# Interface mutations in a minibinder against a Frankia NlpC/P60 domain-containing protein

Target, the NlpC/P60 domain-containing protein from Frankia: MRKFREPDYGENGFDCSGLTRAAYAAAGITIPRVAQDQFDAGPRLSPGTPLEIGDLVFYGTSEFDITHVGIYIGSGNMVNAPRRGAPVRTETYVRSSYRGATRPAA

Starting minibinder, 87 residues: MSSSKRIVGILAVAYEDKDGNDVNEIYLIFYDEKTGDYKVVLVRGKDSSKRSSAFDRPKIYWYPVKDREEAEEIFKEEEEEYEELLQ

Structure prediction before any mutation:
Amino acid sequence: MRKFREPDYGENGFDCSGLTRAAYAAAGITIPRVAQDQFDAGPRLSPGTPLEIGDLVFYGTSEFDITHVGIYIGSGNMVNAPRRGAPVRTETYVRSSYRGATRPAA
Amino acid sequence: MSSSKRIVGILAVAYEDKDGNDVNEIYLIFYDEKTGDYKVVLVRGKDSSKRSSAFDRPKIYWYPVKDREEAEEIFKEEEEEYEELLQ
């Protein structure tokens, strides 16, 4: 029963890229803090490459204005922290603002 | 390659604990290509001030497992516990 563990506090400030960074830190892989920088760091997946669990999926008005990132979990879905004050949640990765995906590994 | 670890499964759970804190948990299944081992990792953030800062300084817990099947069983158990909490 882990729902009532002894509290350990994180810091202030929550956003989509904080989630992705925390997940990859658990694997020993450091990615940048800001979503745009995560996108730029790549490596970018070519168009047509099937997504795999763990891939980062990015959204924005262009490749130079990335505003959101999530983690692909399979079956067309991602996990993301959609906005300040909202809980992490699972939803479709398909959005009109989709700009591509990266697969950090080192 | 400098890293052989891959994420091969993710489960996200969000709930309010008994003290009113928002808790965000991510369970990850890692596969280490170098050793052939699987691990289940819990990454937990908690926001006692209703801020969305849970993942700036997460707590990370490791659960050794024998194989992918055991990792999937842990995920299933956590989903069931989460669903029971929401009843």

In the starting model, the binder's β-sheet lay across a largely nonpolar site, formed by target helix residues L19, A22, A23, Y24, A26 and A27 together with I53, I71, I73, V79, P87 and V88. A binder loop added hydrophobic contact through F55 and a salt bridge from D56 to target R33. All structures and outcomes were computed predictions, and none was measured in the laboratory.

## 1. A14I+K46F

The A14I+K46F mutant scored far below the starting design. Binder A14, in strand 1, had rested against target P87, while K46, in strand 3, had only grazed target P7, D8 and Y9. The mutant could not be placed reliably on the target, so its contacts offered no explanation, and neither mutation could be blamed alone.

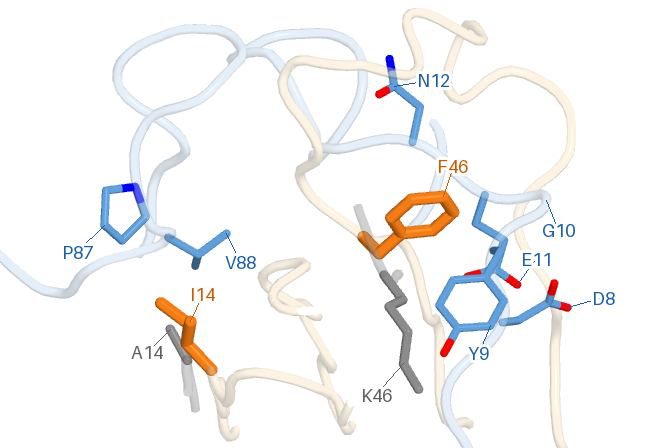
A14I+K46F near target D8, Y9, P87 and V88, with old side chains in gray, new ones in orange and target residues in blue. Throughout, dashed lines are the polar contacts of just the one model drawn; the text follows the consensus of the predictions, so the two can differ.

## 2. P58I

P58I was predicted to be beneficial and was carried forward. Proline in this binder loop had touched target A22. Isoleucine instead lay against target Y9, E11, G13 and F14 and formed a main-chain hydrogen bond with E11. The binder shifted, and its N24 gained a hydrogen bond to the backbone of target A86. A larger nonpolar side chain, free of proline's ring constraint, probably fitted this target loop better.

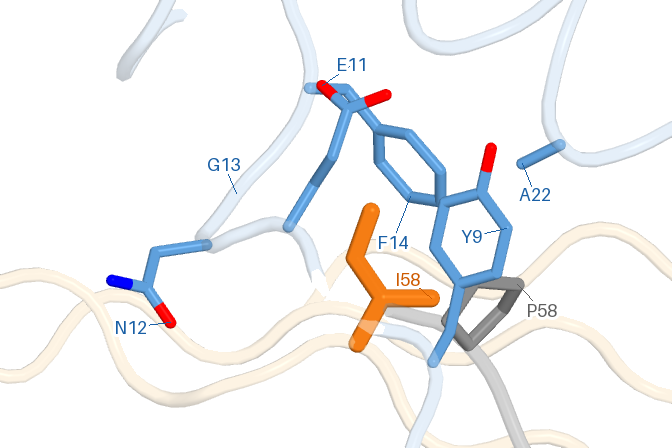
P58I with target Y9, E11, G13, F14 and A22.

## 3. F30V

With F30V the modelled interface improved, making P58I+F30V the best design so far. Phenylalanine in binder strand 2 had covered target A26 and A27, whereas valine reached only A27. Binder I7 gained contact with that alanine, and binder S3 lost a hydrogen bond to it. Alanines offer a shallow surface, which may suit a compact side chain better than an aromatic ring.

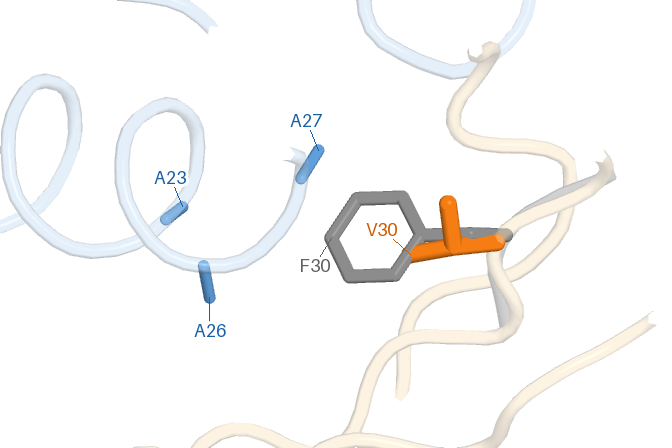
F30V beside target A23, A26 and A27.

## 4. N24L+Y63F

N24L+Y63F was predicted to be strongly deleterious. Binder N24, in strand 2, had hydrogen-bonded to the backbone of target A86 and V88. Leucine touched target F14, L19 and V88, but its side chain cannot form such bonds. In strand 4, Y63F exchanged target M1 and K3 for R2 and F4, and the binder moved. The missing hydrogen bonds were a plausible cause, although the mutations were not separated.

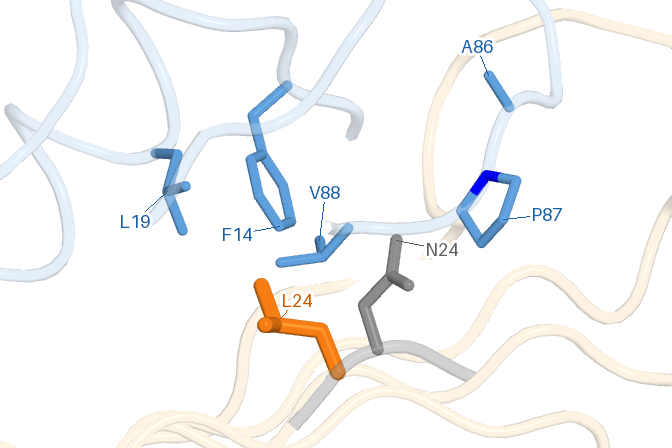
N24L among target F14, L19, A86, P87 and V88.

## 5. I58P

The reversion I58P scored below the best design so far. Proline contacted target F14 and A22 but gave up Y9, G13 and the main-chain bond to E11. In the shifted complex, binder N24 lost its bond to target A86. A restored salt bridge between binder D56 and target R33 apparently did not compensate.

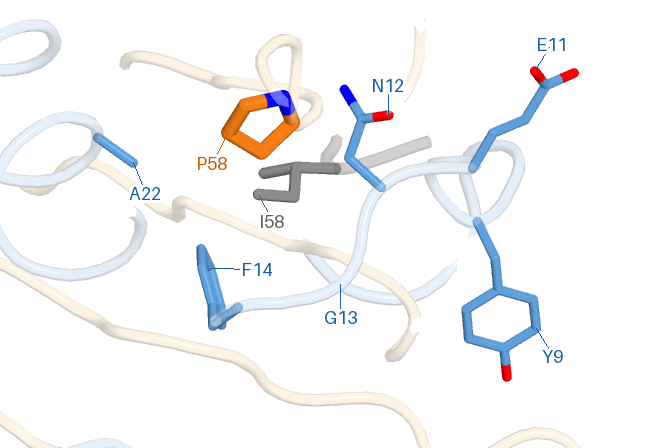
I58P with target Y9, E11, F14 and A22.

## 6. I10L+I60T

The modelled interface deteriorated with I10L+I60T. In binder strand 1, leucine kept target I71 and I73 but traded I53 for V79. In strand 4, threonine preserved the main-chain bond to target E6 but lost isoleucine's packing against E6 and Y9. Either the altered shape at position 10 or the smaller, more polar residue at 60 could have been responsible.

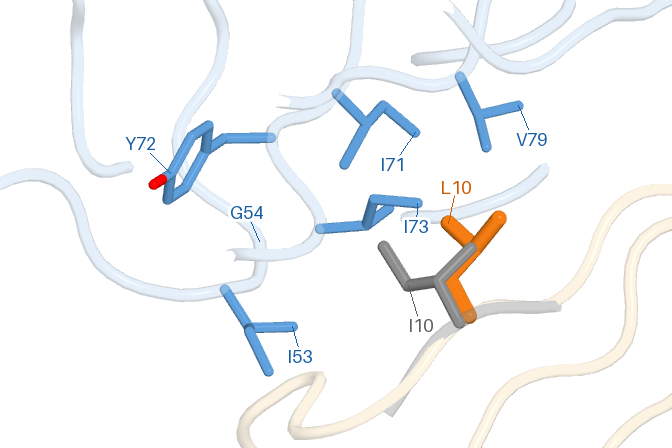
I10L near target I53, I71, I73 and V79.

## 7. F55V

F55V was predicted to be neutral and was not retained. Phenylalanine in this binder loop had contacted target N12, G13, R84 and G85, of which valine kept only N12. The ring's wider reach therefore seemed to contribute little.

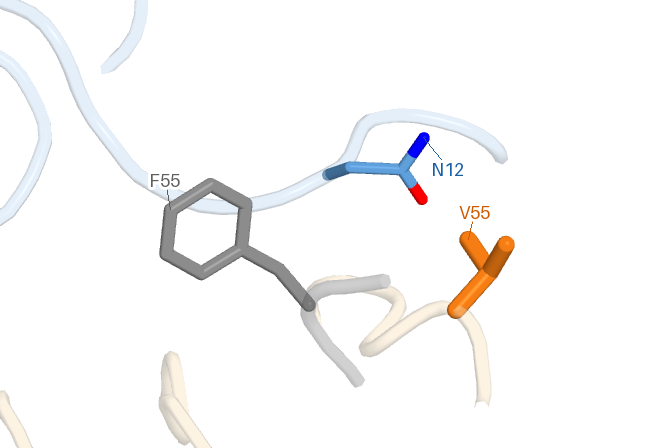
F55V beside target N12, with the earlier binder superimposed on the new pose.

## 8. I58A

The I58A mutation was predicted to be harmful. Alanine only brushed the target loop from Y9 to N12, and the bond to E11 disappeared. As the binder shifted, its I10 left target I53 and its N24 lost the bond to target A86. Since both alanine and proline fell short, isoleucine's advantage probably required its bulk as well as an unconstrained backbone.

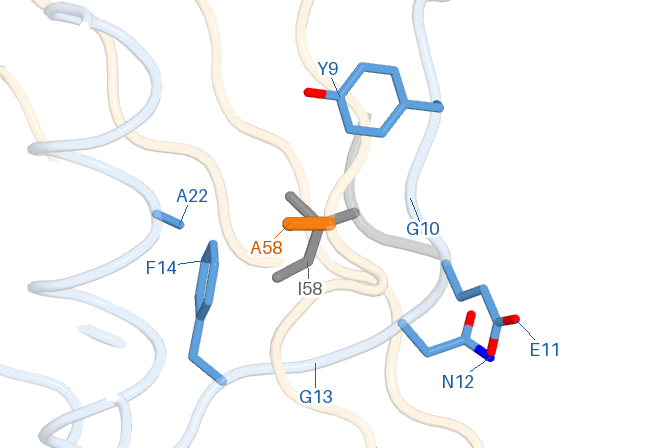
I58A with target Y9 through F14 and A22.

## 9. V43W+R44E

V43W+R44E scored far below the best design so far. In binder strand 3, tryptophan kept valine's contacts with target F14 and A22 and added A23. R44 had scarcely reached target F14, and glutamate found no stable partner. Binder N24 also lost contact with F14. Crowding by tryptophan or the charge reversal may have mattered, but the contacts did not settle which.

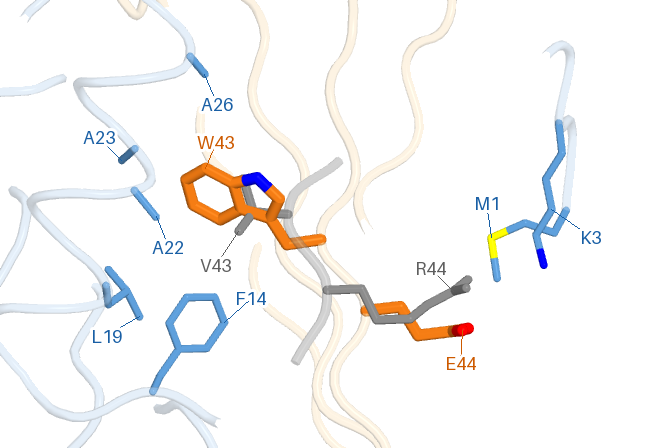
V43W+R44E near target F14, L19, A22, A23 and A26.

## 10. L28E

L28E was predicted to be severely harmful. Leucine in binder strand 2 had sat against target A23, and the mutant yielded no dependable arrangement of the complex. Burying a carboxylate against this nonpolar helix face would probably strip it of water without supplying a polar partner.

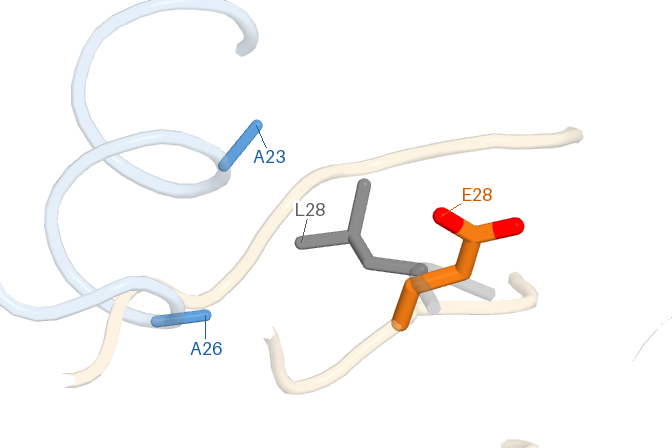
L28E beside target A23 and A26, with the mutant superimposed on the earlier design's pose.

## 11. Y61V

With Y61V the modelled interface deteriorated sharply. Tyrosine in binder strand 4 had spread across target K3, F4 and R5, whereas valine only skimmed K3 and F4. Binder N24 also lost its bond to target A86, and binder F55 left target R84 and G85. A broad side chain may help hold the target's N-terminal segment alongside the sheet.

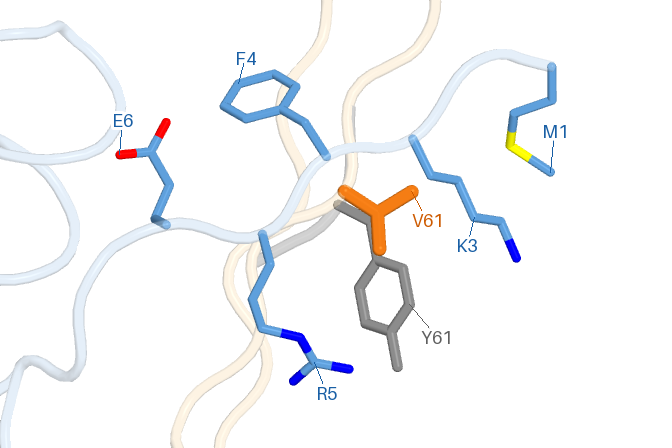
Y61V with target M1, K3, F4, R5 and E6.

## 12. K59R+P64R

K59R+P64R was predicted to be harmless but brought no gain and was not kept. Binder K59, in strand 4, had touched the similarly charged target R5, and P64, in the following loop, had touched target F4. Neither arginine engaged the target consistently. These contacts appeared dispensable, although relief of charge repulsion could have offset their loss.

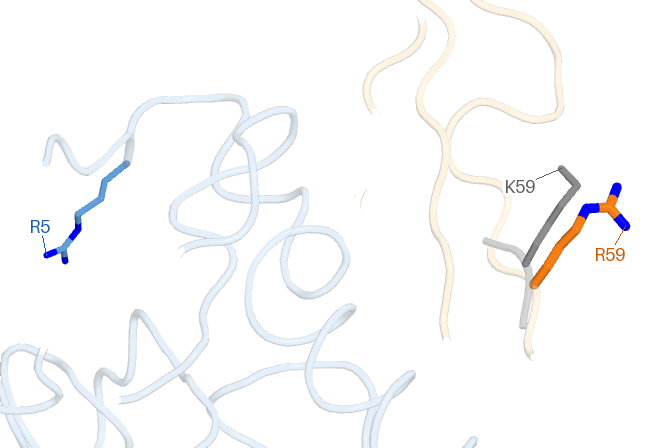
K59R beside target R5.

## 13. N24V

The N24V mutant scored far below the best design so far. Valine still touched target F14 and V88 but lost P87 and the hydrogen bonds to A86 and V88. Binder A14 and I26 also parted from target P87 and V88, respectively. This single mutation suggested that the asparagine amide anchored the target loop in a way that nonpolar contact could not replace.

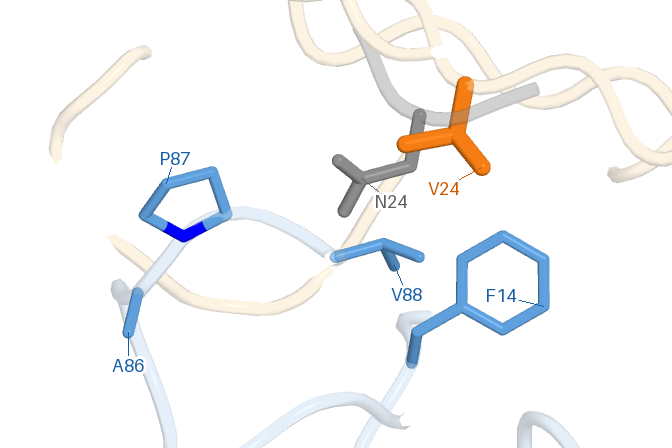
N24V with target F14, A86, P87 and V88.

## 14. N24V+I58A

Together, N24V+I58A were predicted to be highly deleterious. Valine again lacked the bonds to target A86 and V88, and alanine made no lasting target contact. The binder repositioned, bringing its D47, A54 and F55 against target F14, but this new packing evidently did not replace what was lost.

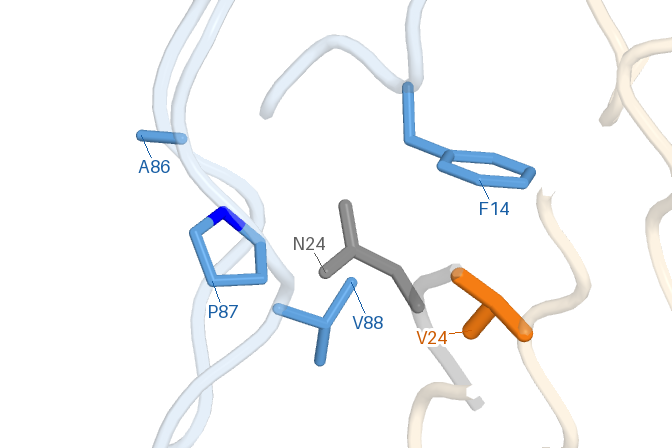
N24V in the double mutant, with target F14, A86, P87 and V88.

## 15. W62I

W62I scored below the best design so far. Isoleucine in binder strand 4 retained the main-chain bond to target F4 and contact with E6. It lost tryptophan's packing against F4 and hydrogen bond to E6. The indole, which combines a broad face with a hydrogen-bond donor, probably reinforced the backbone pairing.

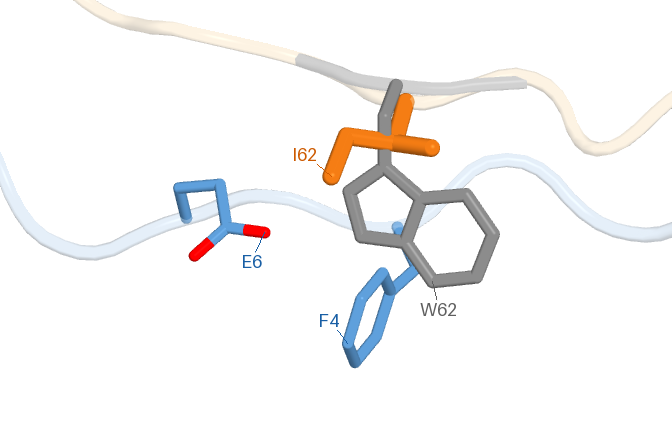
W62I beside target F4 and E6.

## 16. N24R

The modelled interface deteriorated greatly with N24R. Arginine kept contact with target F14 but bonded to the backbone of P82 instead of A86 and V88. The binder shifted, and its A14 and I26 lost target P87 and V88. Hydrogen bonding alone thus seemed insufficient, probably because arginine was too long to reproduce asparagine's geometry.

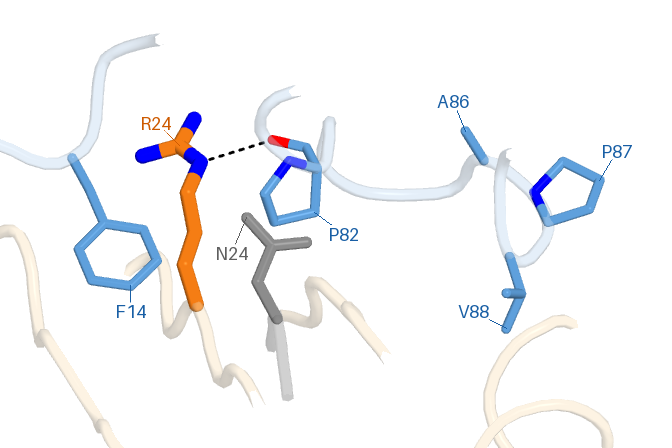
N24R among target F14, P82, A86, P87 and V88.

## 17. V13L+D22L

V13L+D22L was predicted to be helpful, and both mutations were kept. Position 13, in binder strand 1, remained in marginal contact with target V88. In strand 2, D22 had hardly reached target G85, whereas leucine settled against A86 and P87. Binder R57 lost hydrogen bonds to target G10 and N12. The added nonpolar contact was a possible explanation, but neither mutation was tested alone.

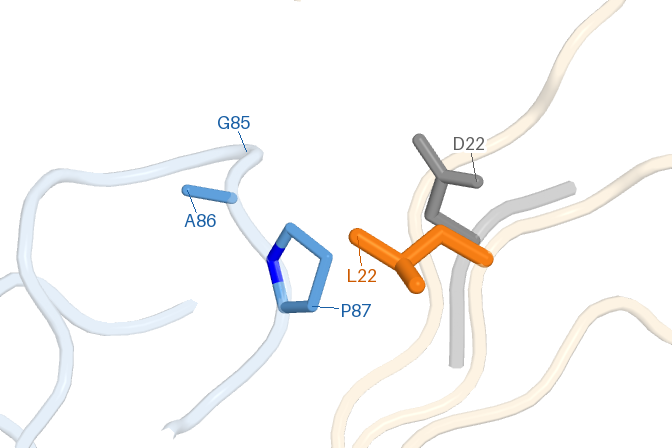
D22L with target G85, A86 and P87.

## The best design and what the predictions favor

The best design overall carried V13L+D22L+F30V+P58I. It scored far above the starting design, and its interface was predicted with confidence.

Final sequence: MSSSKRIVGILALAYEDKDGNLVNEIYLIVYDEKTGDYKVVLVRGKDSSKRSSAFDRIKIYWYPVKDREEAEEIFKEEEEEYEELLQ

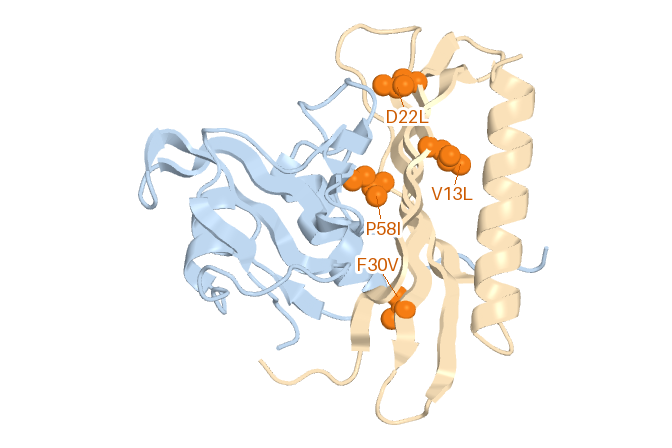
The final complex, with the target in pale blue, the binder in pale orange and side chains that differ from the start as orange spheres.

The predictions favor a nonpolar sheet face bordered by well-placed hydrogen bonds. On that face, binder I10 meets target I53, I71 and I73, while L28 and a compact V30 cover the alanines of the target helix. Asparagine is preferred at binder position 24, where it bonds to the backbone of target A86 and V88, and isoleucine at 58, against the target loop from Y9 to F14. Binder strand 4 pairs with the target's N-terminal segment through the backbones of I60 and W62, with large aromatic side chains favored at 61 and 62. Leucines at 13 and 22 are supported as a pair, and positions 55, 59 and 64 tolerated the substitutions tried.

The predictions argue against valine, arginine and probably leucine at binder position 24, a negative charge at 28, phenylalanine at 30, proline or alanine at 58, and smaller aliphatic residues at 61 or 62. A14I+K46F, I10L+I60T and V43W+R44E are disfavored as combinations, with their individual effects unresolved.